# Fitting a minibinder to acylphosphatase

How does a small helical protein grip a surface where oily and charged groups sit side by side? This site on an Actinomycetes acylphosphatase mixes leucines, alanines and prolines with acidic and basic side chains. Covering the nonpolar groups releases water, but covering a charge without giving it a partner costs energy.

Target sequence: MPAPTARPPLVTSRVRALVSGDVQGVGYRWFVRGLAAELGLAGSATNLPDGRVEVVLEGPDDAVAAAVTALTGPGAPGAPRDVDQQTEAPRGDADFRTG

Starting binder, 81 residues: DEEPPTPEQERGAAKLTRIIDLAIKALNKGDAKAFEKYKRQYRRAIKREPLSNYERTTLRVTFFKVNQAYRRAQKAKAAAQ

Computed backbone of the complex, before any changes:
Amino acid sequence: MPAPTARPPLVTSRVRALVSGDVQGVGYRWFVRGLAAELGLAGSATNLPDGRVEVVLEGPDDAVAAAVTALTGPGAPGAPRDVDQQTEAPRGDADFRTG
Amino acid sequence: DEEPPTPEQERGAAKLTRIIDLAIKALNKGDAKAFEKYKRQYRRAIKREPLSNYERTTLRVTFFKVNQAYRRAQKAKAAAQ
């Protein structure tokens, strides 16, 4: 395994991402839950009335960044096309929810 | 920074590193059965082994990237069939 070339994460981050595309009714929220479980992240994935999925991810900064990249990565069901994200203050969430 | 890892945490990190290296070798060979075996071993070990917060985060991100590469390879195989 290659050694890390960057400083380890020292901070918790929280990201709210609005995912557009063909992402509802295709298992996308379950896919995001799987990403969060792999990376030990808290947060949520919620279908919005406008057809987007709202994804919240909280945890170590590098893990959150990896998860956000994967929202449109291999294994993503449906056809995610765009991610509109913003950073938020961490809340101390401990689990992952779907809605 | 965090305290130095204990000997137990060092052994745990070494075990996870070995499992990940075996998974990478399986991925490079295109051996999906072996990869799935090492993924299961990884999933048990990452929960069970004593690890520092730094080591647990680093190992999770490392294996996540390996698993993403595996997913990419599996998707490409399915599209070719």

Every structure and binding outcome here was computed, and nothing was measured. Residues belong to the binder unless assigned to the target.

## Thr17Met, Asp21Asn and Arg60Lys

With Thr17Met, Asp21Asn and Arg60Lys built in, the binder was predicted to be a far looser partner than the start. Thr17 had rested on target Met1 and Arg60 on target Leu39 and Gly40, while Asp21 had no regular partner. The mutant could not be placed reliably, leaving the responsible swap unknown.

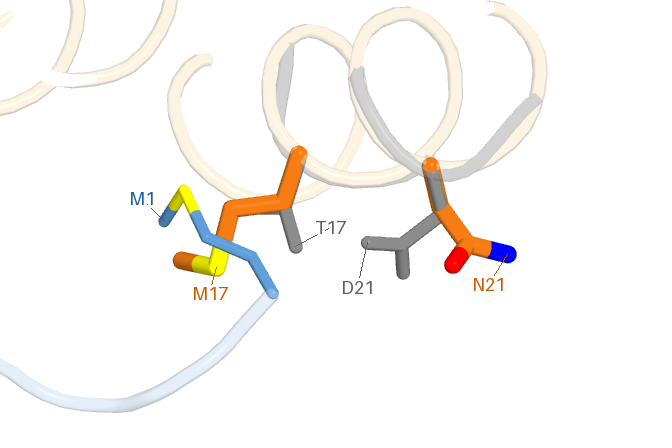
Thr17Met and Asp21Asn overlaid on the earlier pose near target Met1, with old side chains gray, new ones orange and the target blue. The close-ups each come from a single predicted structure, whose polar contacts are dashed; the text counts only contacts that most of the models share.

## Val61Tyr

Val61Tyr likely made the binder far looser than the start, according to the prediction. Val61, in helix 3, had sat against target Asp62 and Ala63. No convincing pose emerged with tyrosine, whose ring may have been too large for that space.

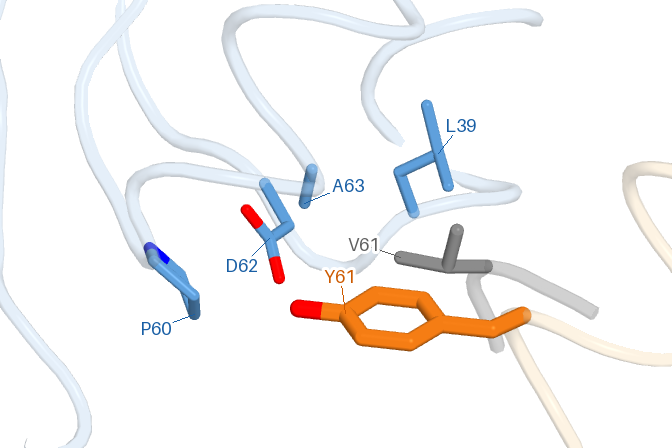
Val61Tyr with target Leu39, Pro60, Asp62 and Ala63.

## Thr57Ser

With Thr57Ser, predicted affinity fell sharply. Thr57, in helix 3, had leaned on target Pro60, and the mutant had no dependable pose. Serine keeps the hydroxyl but lacks a methyl group, so the starting design may have relied on that small piece of packing.

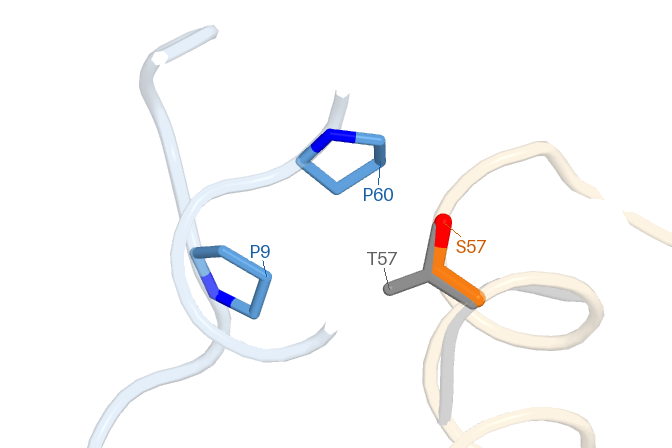
Thr57Ser overlaid on the earlier pose, with target Pro9 and Pro60.

## Asp21Leu, Tyr54Arg and Asn67Asp

Once Asp21Leu, Tyr54Arg and Asn67Asp were in the sequence, computed affinity was much lower. Tyr54 had covered target Pro8, and Asn67 had hydrogen-bonded to target Glu38. An aspartate could repel that glutamate, but with three swaps and an uncertain pose, the cause stayed open.

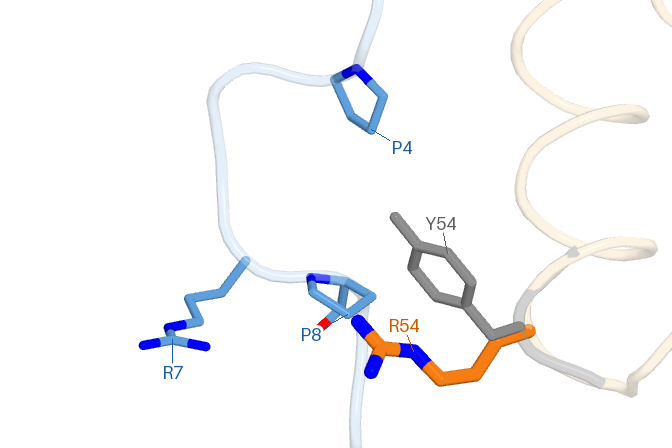
Tyr54Arg overlaid on the earlier pose, with target Pro4, Arg7 and Pro8.

## Asp21Leu, Thr57Ser and Arg71Ile

Carrying Asp21Leu, Thr57Ser and Arg71Ile, the binder was expected to fall far short of the start. Arg71 had formed a salt bridge with target Glu38 and touched target Pro74, and the new contacts could not be trusted. Thr57Ser, already costly alone, may have been enough to explain the loss.

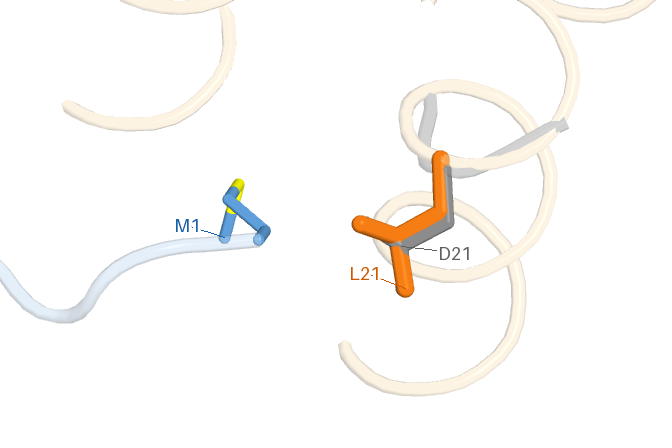
Asp21Leu overlaid on the earlier pose, with target Met1.

## Arg71Ile

With only Arg71Ile engineered in, the target was predicted to find the binder a tighter partner. Isoleucine kept this helix 3 position against target Pro74, while both the salt bridge and Asn67's hydrogen bond to target Glu38 disappeared. Exposed polar pairs often earn little in water, and a compact hydrocarbon may have suited the proline ring better. This became the best design so far.

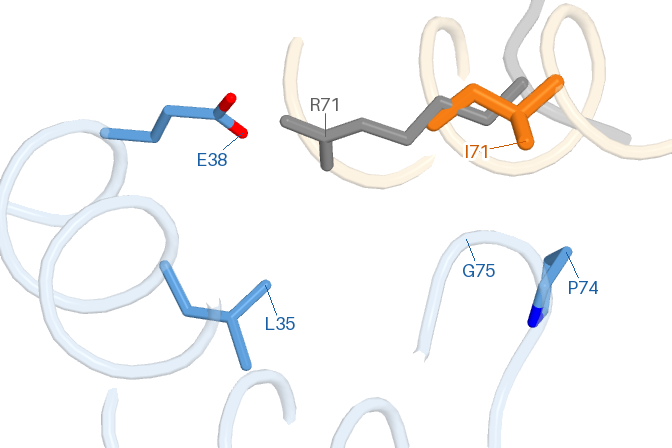
Arg71Ile with target Leu35, Glu38, Pro74 and Gly75.

## Asp1Ser, Thr57Val and Val66Thr

Adding Asp1Ser, Thr57Val and Val66Thr made the modelled binding tighter again. Val57 met target Leu10 and Pro60, as threonine had in the Ile71 design. Ser1 gave up faint contacts with target Arg7 and Pro9, position 66 stayed off the interface, and Arg43 gained a salt bridge to target Glu38. No single swap could be credited, and all three were carried forward.

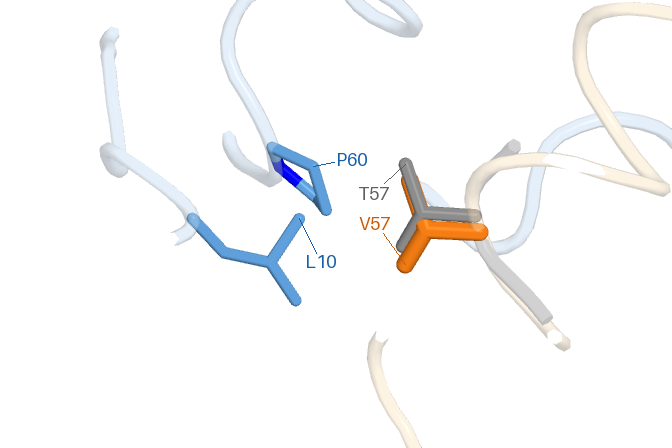
Thr57Val with target Leu10 and Pro60.

## Phe64Lys

After Phe64Lys, expected affinity dropped steeply. Phe64, in helix 3, had spanned target Leu35, Glu38, Leu39, Ala66 and Ala70. Lysine gave no credible pose, probably because a flexible, charged chain could not replace an aromatic ring on this mostly nonpolar patch.

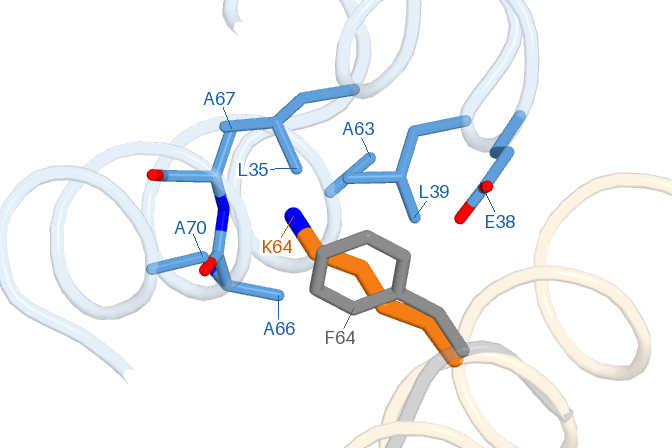
Phe64Lys overlaid on the earlier pose, with target residues including Leu35, Leu39, Ala66 and Ala70.

## Pro5Met, Arg48Lys and Val57Ser

Once Pro5Met, Arg48Lys and Val57Ser were in place, predicted affinity was about unchanged. Met5 grazed target Arg7, position 48 in helix 2 remained without a partner, and Ser57 still reached target Leu10 and Pro60. Serine's cost at 57 thus seemed to depend on the surrounding sequence. None of these swaps was kept.

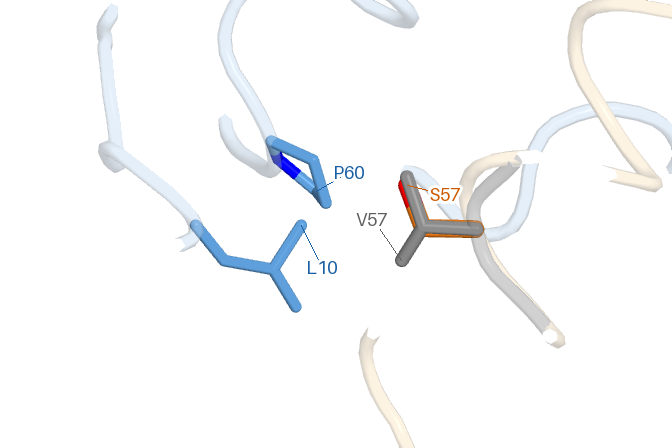
Val57Ser with target Leu10 and Pro60.

## Asn53Met, Phe64Tyr and Gln68Trp

With Asn53Met, Phe64Tyr and Gln68Trp included, the binder was predicted to trail the best design so far by a wide margin. Asn53 had contacted target Leu10, and Gln68 had brushed target Ala70 and Pro74. A buried hydroxyl at 64 or extra bulk at 68 could have interfered, but the pose was too uncertain to tell.

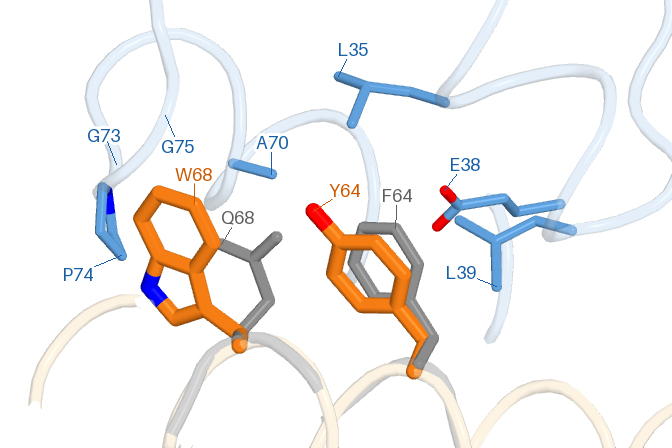
Phe64Tyr and Gln68Trp overlaid on the earlier pose, with target residues including Leu35, Leu39, Ala70 and Pro74.

## Glu55Asp, Val57Thr and Arg72Ala

Engineering in Glu55Asp, Val57Thr and Arg72Ala gave the target a tighter predicted partner. Glu55 had only skimmed target Arg7, whereas the shorter Asp55 formed a salt bridge with it, and Pro5 settled against the same arginine. Thr57 retained target Leu10 and Pro60, and Ala72 retained target Pro74. The new charge pair was a plausible contributor, though never isolated. All three swaps joined the best design so far.

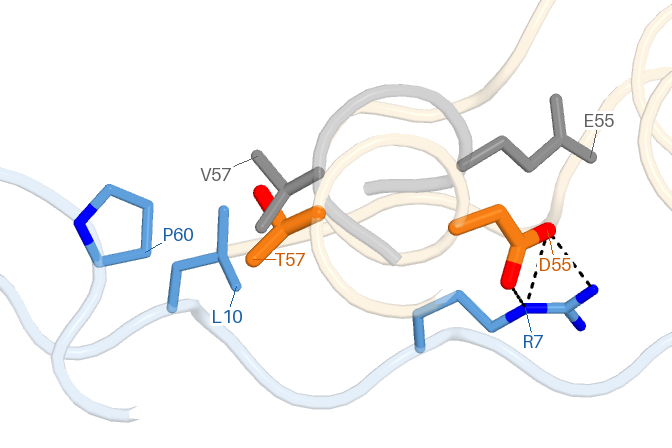
Val57Thr and Glu55Asp with target Arg7, Leu10 and Pro60.

## Asp55Trp, Val61Asn and Lys75Asn

Asp55Trp, Val61Asn and Lys75Asn made the computed binding far looser. Trp55 traded the salt bridge for contact with target Pro4, and Pro5 left target Arg7. Asn61 kept target Ala63 but lost target Asp62. Lys75 had lain against target Pro74, which Asn75 scarcely reached. Any of these losses could have mattered.

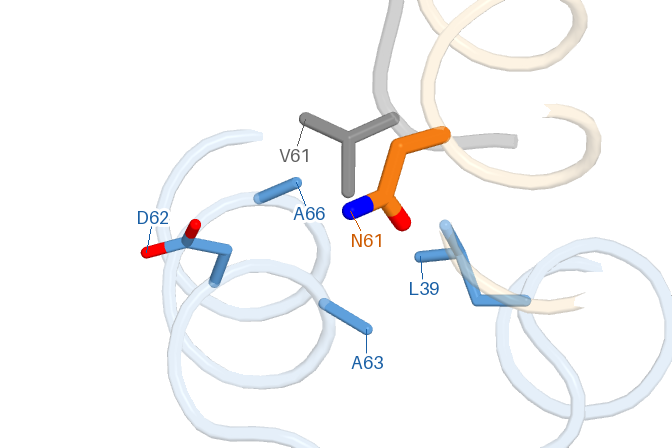
Val61Asn with target Leu39, Asp62, Ala63 and Ala66.

## Tyr54Leu, Arg60Val and Val61Leu

With Tyr54Leu, Arg60Val and Val61Leu, modelled affinity decreased greatly. Tyr54 had covered target Arg7, Pro8 and Leu10, Arg60 had met target Leu39, and Val61 had fitted against target Asp62 and Ala63. Three nonpolar replacements yielded no reliable pose, suggesting that greasiness alone was not enough.

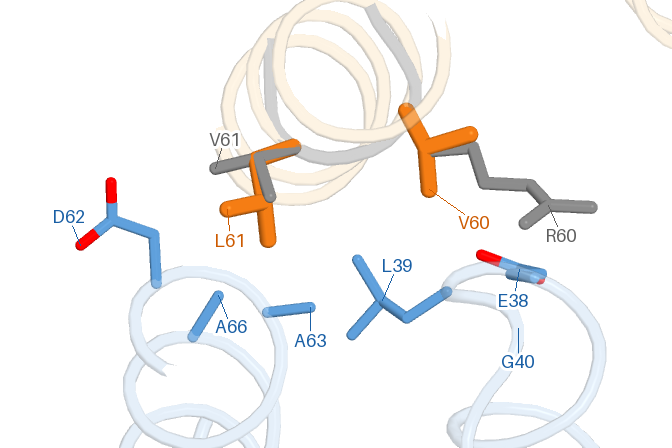
Val61Leu and Arg60Val overlaid on the earlier pose, with target residues including Leu39, Asp62 and Ala63.

## Arg60Glu

Once Arg60Glu was in the sequence, predicted affinity was far lower. Arginine had lain along target Leu39, and the glutamate mutant found no clear placement. The shorter side chain may have lost packing while bringing negative charge near target Glu38.

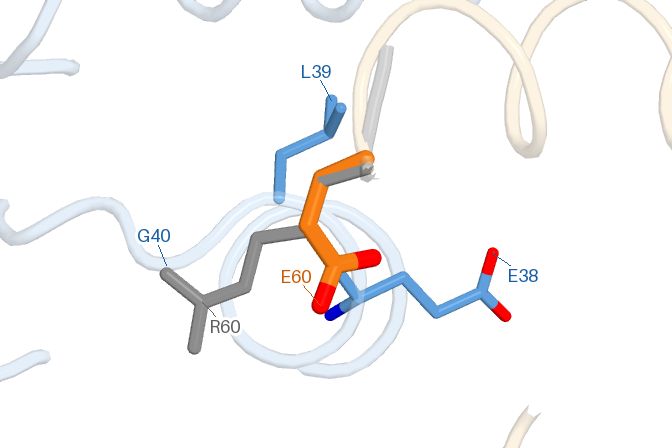
Arg60Glu overlaid on the earlier pose, with target Glu38, Leu39 and Gly40.

## Lys65Val

With Lys65Val included, the binder was expected to track the best design so far closely. Lys65, in helix 3, had made only glancing contact with target Ala66, so little was apparently lost when valine made no lasting contact. The swap was not kept.

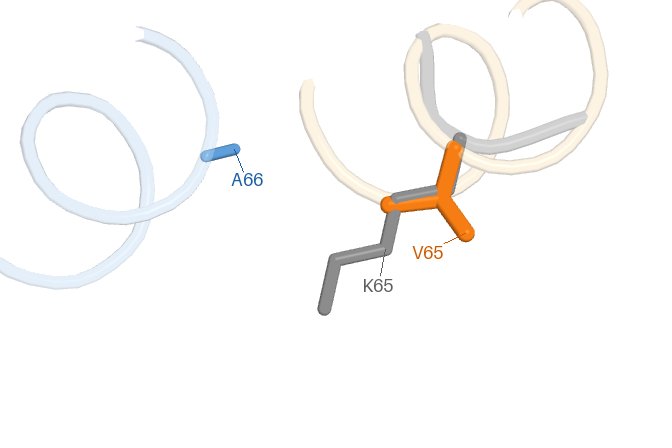
Lys65Val with target Ala66.

## Glu3Gln

With Glu3Gln built in, the binder was predicted to be an essentially unchanged partner. Both versions of this loop residue grazed target Ala6 and Arg7, suggesting that its charge added little. Glu3 stayed.

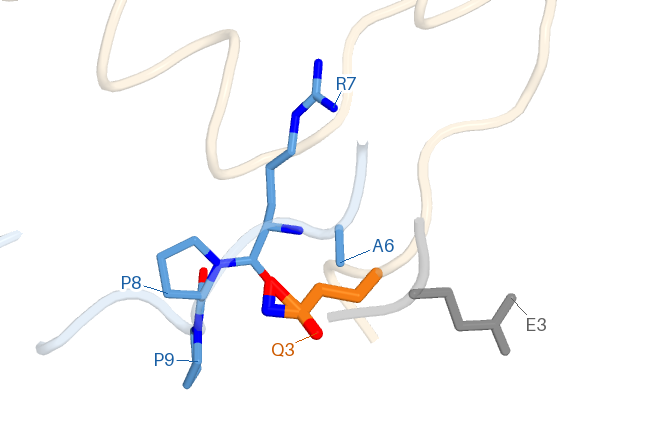
Glu3Gln with target Ala6, Arg7, Pro8 and Pro9.

## Thr57Phe, Gln68Thr and Ala72Ile

Thr57Phe, Gln68Thr and Ala72Ile made the predicted binding looser. Phe57 reached target Gly40 as well as Leu10 and Pro60, and Thr68 and Ile72 both rested on target Pro74. Phe64, however, lost contact with target Glu38. Added bulk may have shifted helix 3, so that gains at one spot came at a cost elsewhere.

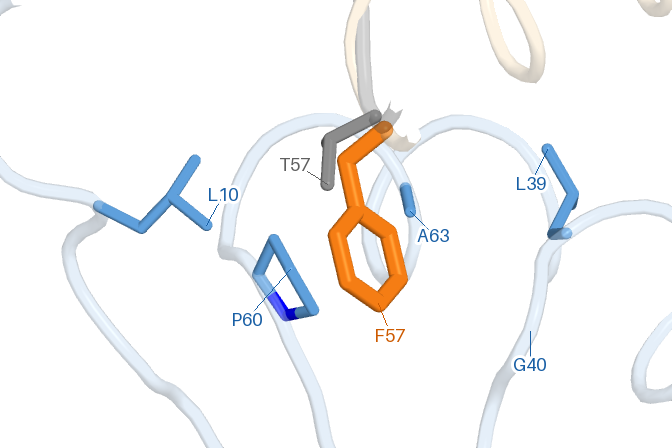
Thr57Phe with target Leu10, Leu39, Gly40, Pro60 and Ala63.

## Glu10Ile, Tyr54Arg and Tyr70Asn

After Glu10Ile, Tyr54Arg and Tyr70Asn, computed affinity roughly stayed put. Ile10 lost a salt bridge to target Arg7, Pro5 left that arginine, and Thr57 left target Leu10. Arg54 still lay against target Arg7 and Leu10, bringing like charges together, but its hydrogen bond to the backbone of target Pro8 may have compensated. Position 70 remained off the interface, and the swaps were not kept.

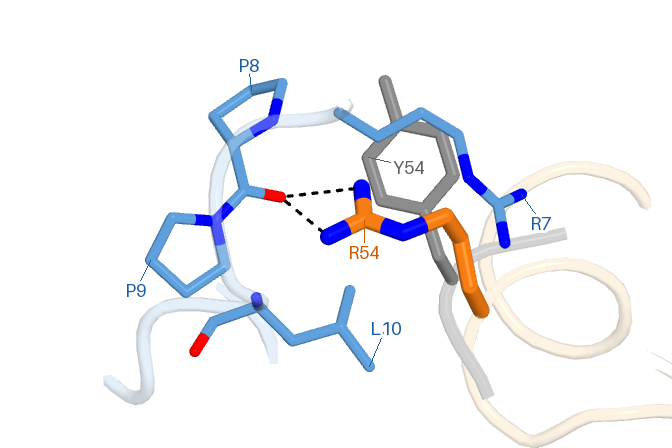
Tyr54Arg with target Arg7, Pro8, Pro9 and Leu10.

## Glu3Gly, Tyr54Arg and Thr57Ser

Once Glu3Gly, Tyr54Arg and Thr57Ser were in, predicted affinity was about the same. Gly3 brushed target Arg7, and Ser57 held target Pro60 but not Leu10. Arg54 again sat beside the like-charged target Arg7 and bonded to the backbone of target Pro8, perhaps offsetting lost packing. The best design so far stood.

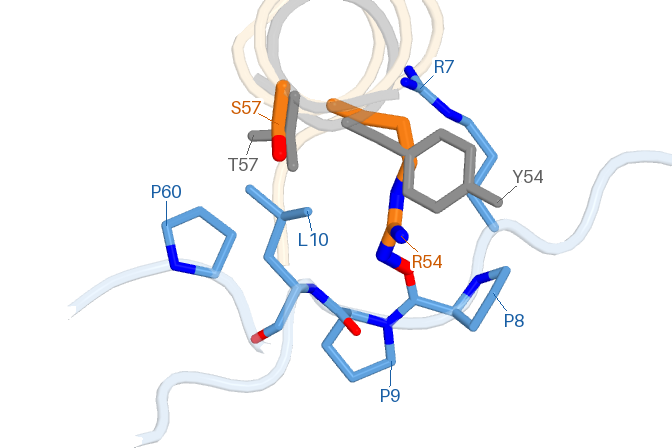
Tyr54Arg and Thr57Ser with target Arg7, Pro8, Pro9, Leu10 and Pro60.

## The best design overall

The top design carried Asp1Ser, Glu55Asp, Val66Thr, Arg71Ile and Arg72Ala, with position 57 back at threonine. It was predicted to bind far better than the start, through a confidently modelled interface.

Final sequence: SEEPPTPEQERGAAKLTRIIDLAIKALNKGDAKAFEKYKRQYRRAIKREPLSNYDRTTLRVTFFKTNQAYIAAQKAKAAAQ

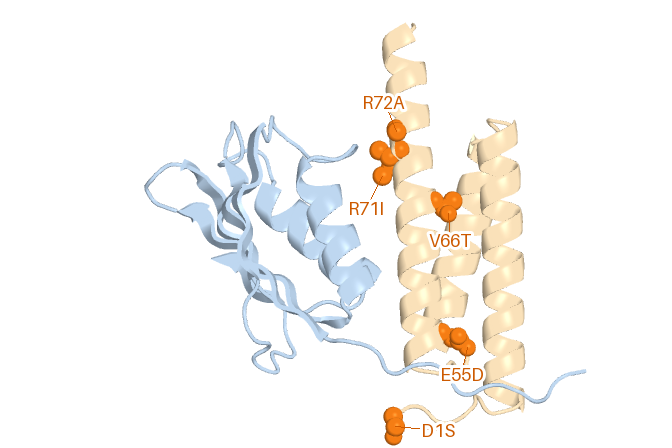
The final complex, with the target pale blue, the binder pale orange and side chains that differ from the start as orange spheres.

## What this target wants from a binder

The predictions favored an interface carried by helix 3, with Phe64 on the target's leucine and alanine patch, a compact Val61 against target Asp62 and Ala63, and Arg60 along target Leu39. They argued strongly against lysine at 64, tyrosine at 61 and glutamate at 60, each tested alone.

Near target Pro74, they preferred isoleucine to arginine at 71 and accommodated alanine at 72. At the other end, the best design met target Arg7 with acidic Asp55 and Glu10, while Tyr54 covered the same loop. Arginine at 54 was tolerated in later combinations.

Position 57 appeared best served by a small branched side chain, threonine or valine, against target Leu10 and Pro60, with serine acceptable only in some backgrounds. Every mutant that introduced a new aromatic residue on helix 3 fared worse, usually alongside other swaps, so the predictions favored a close fit over added bulk.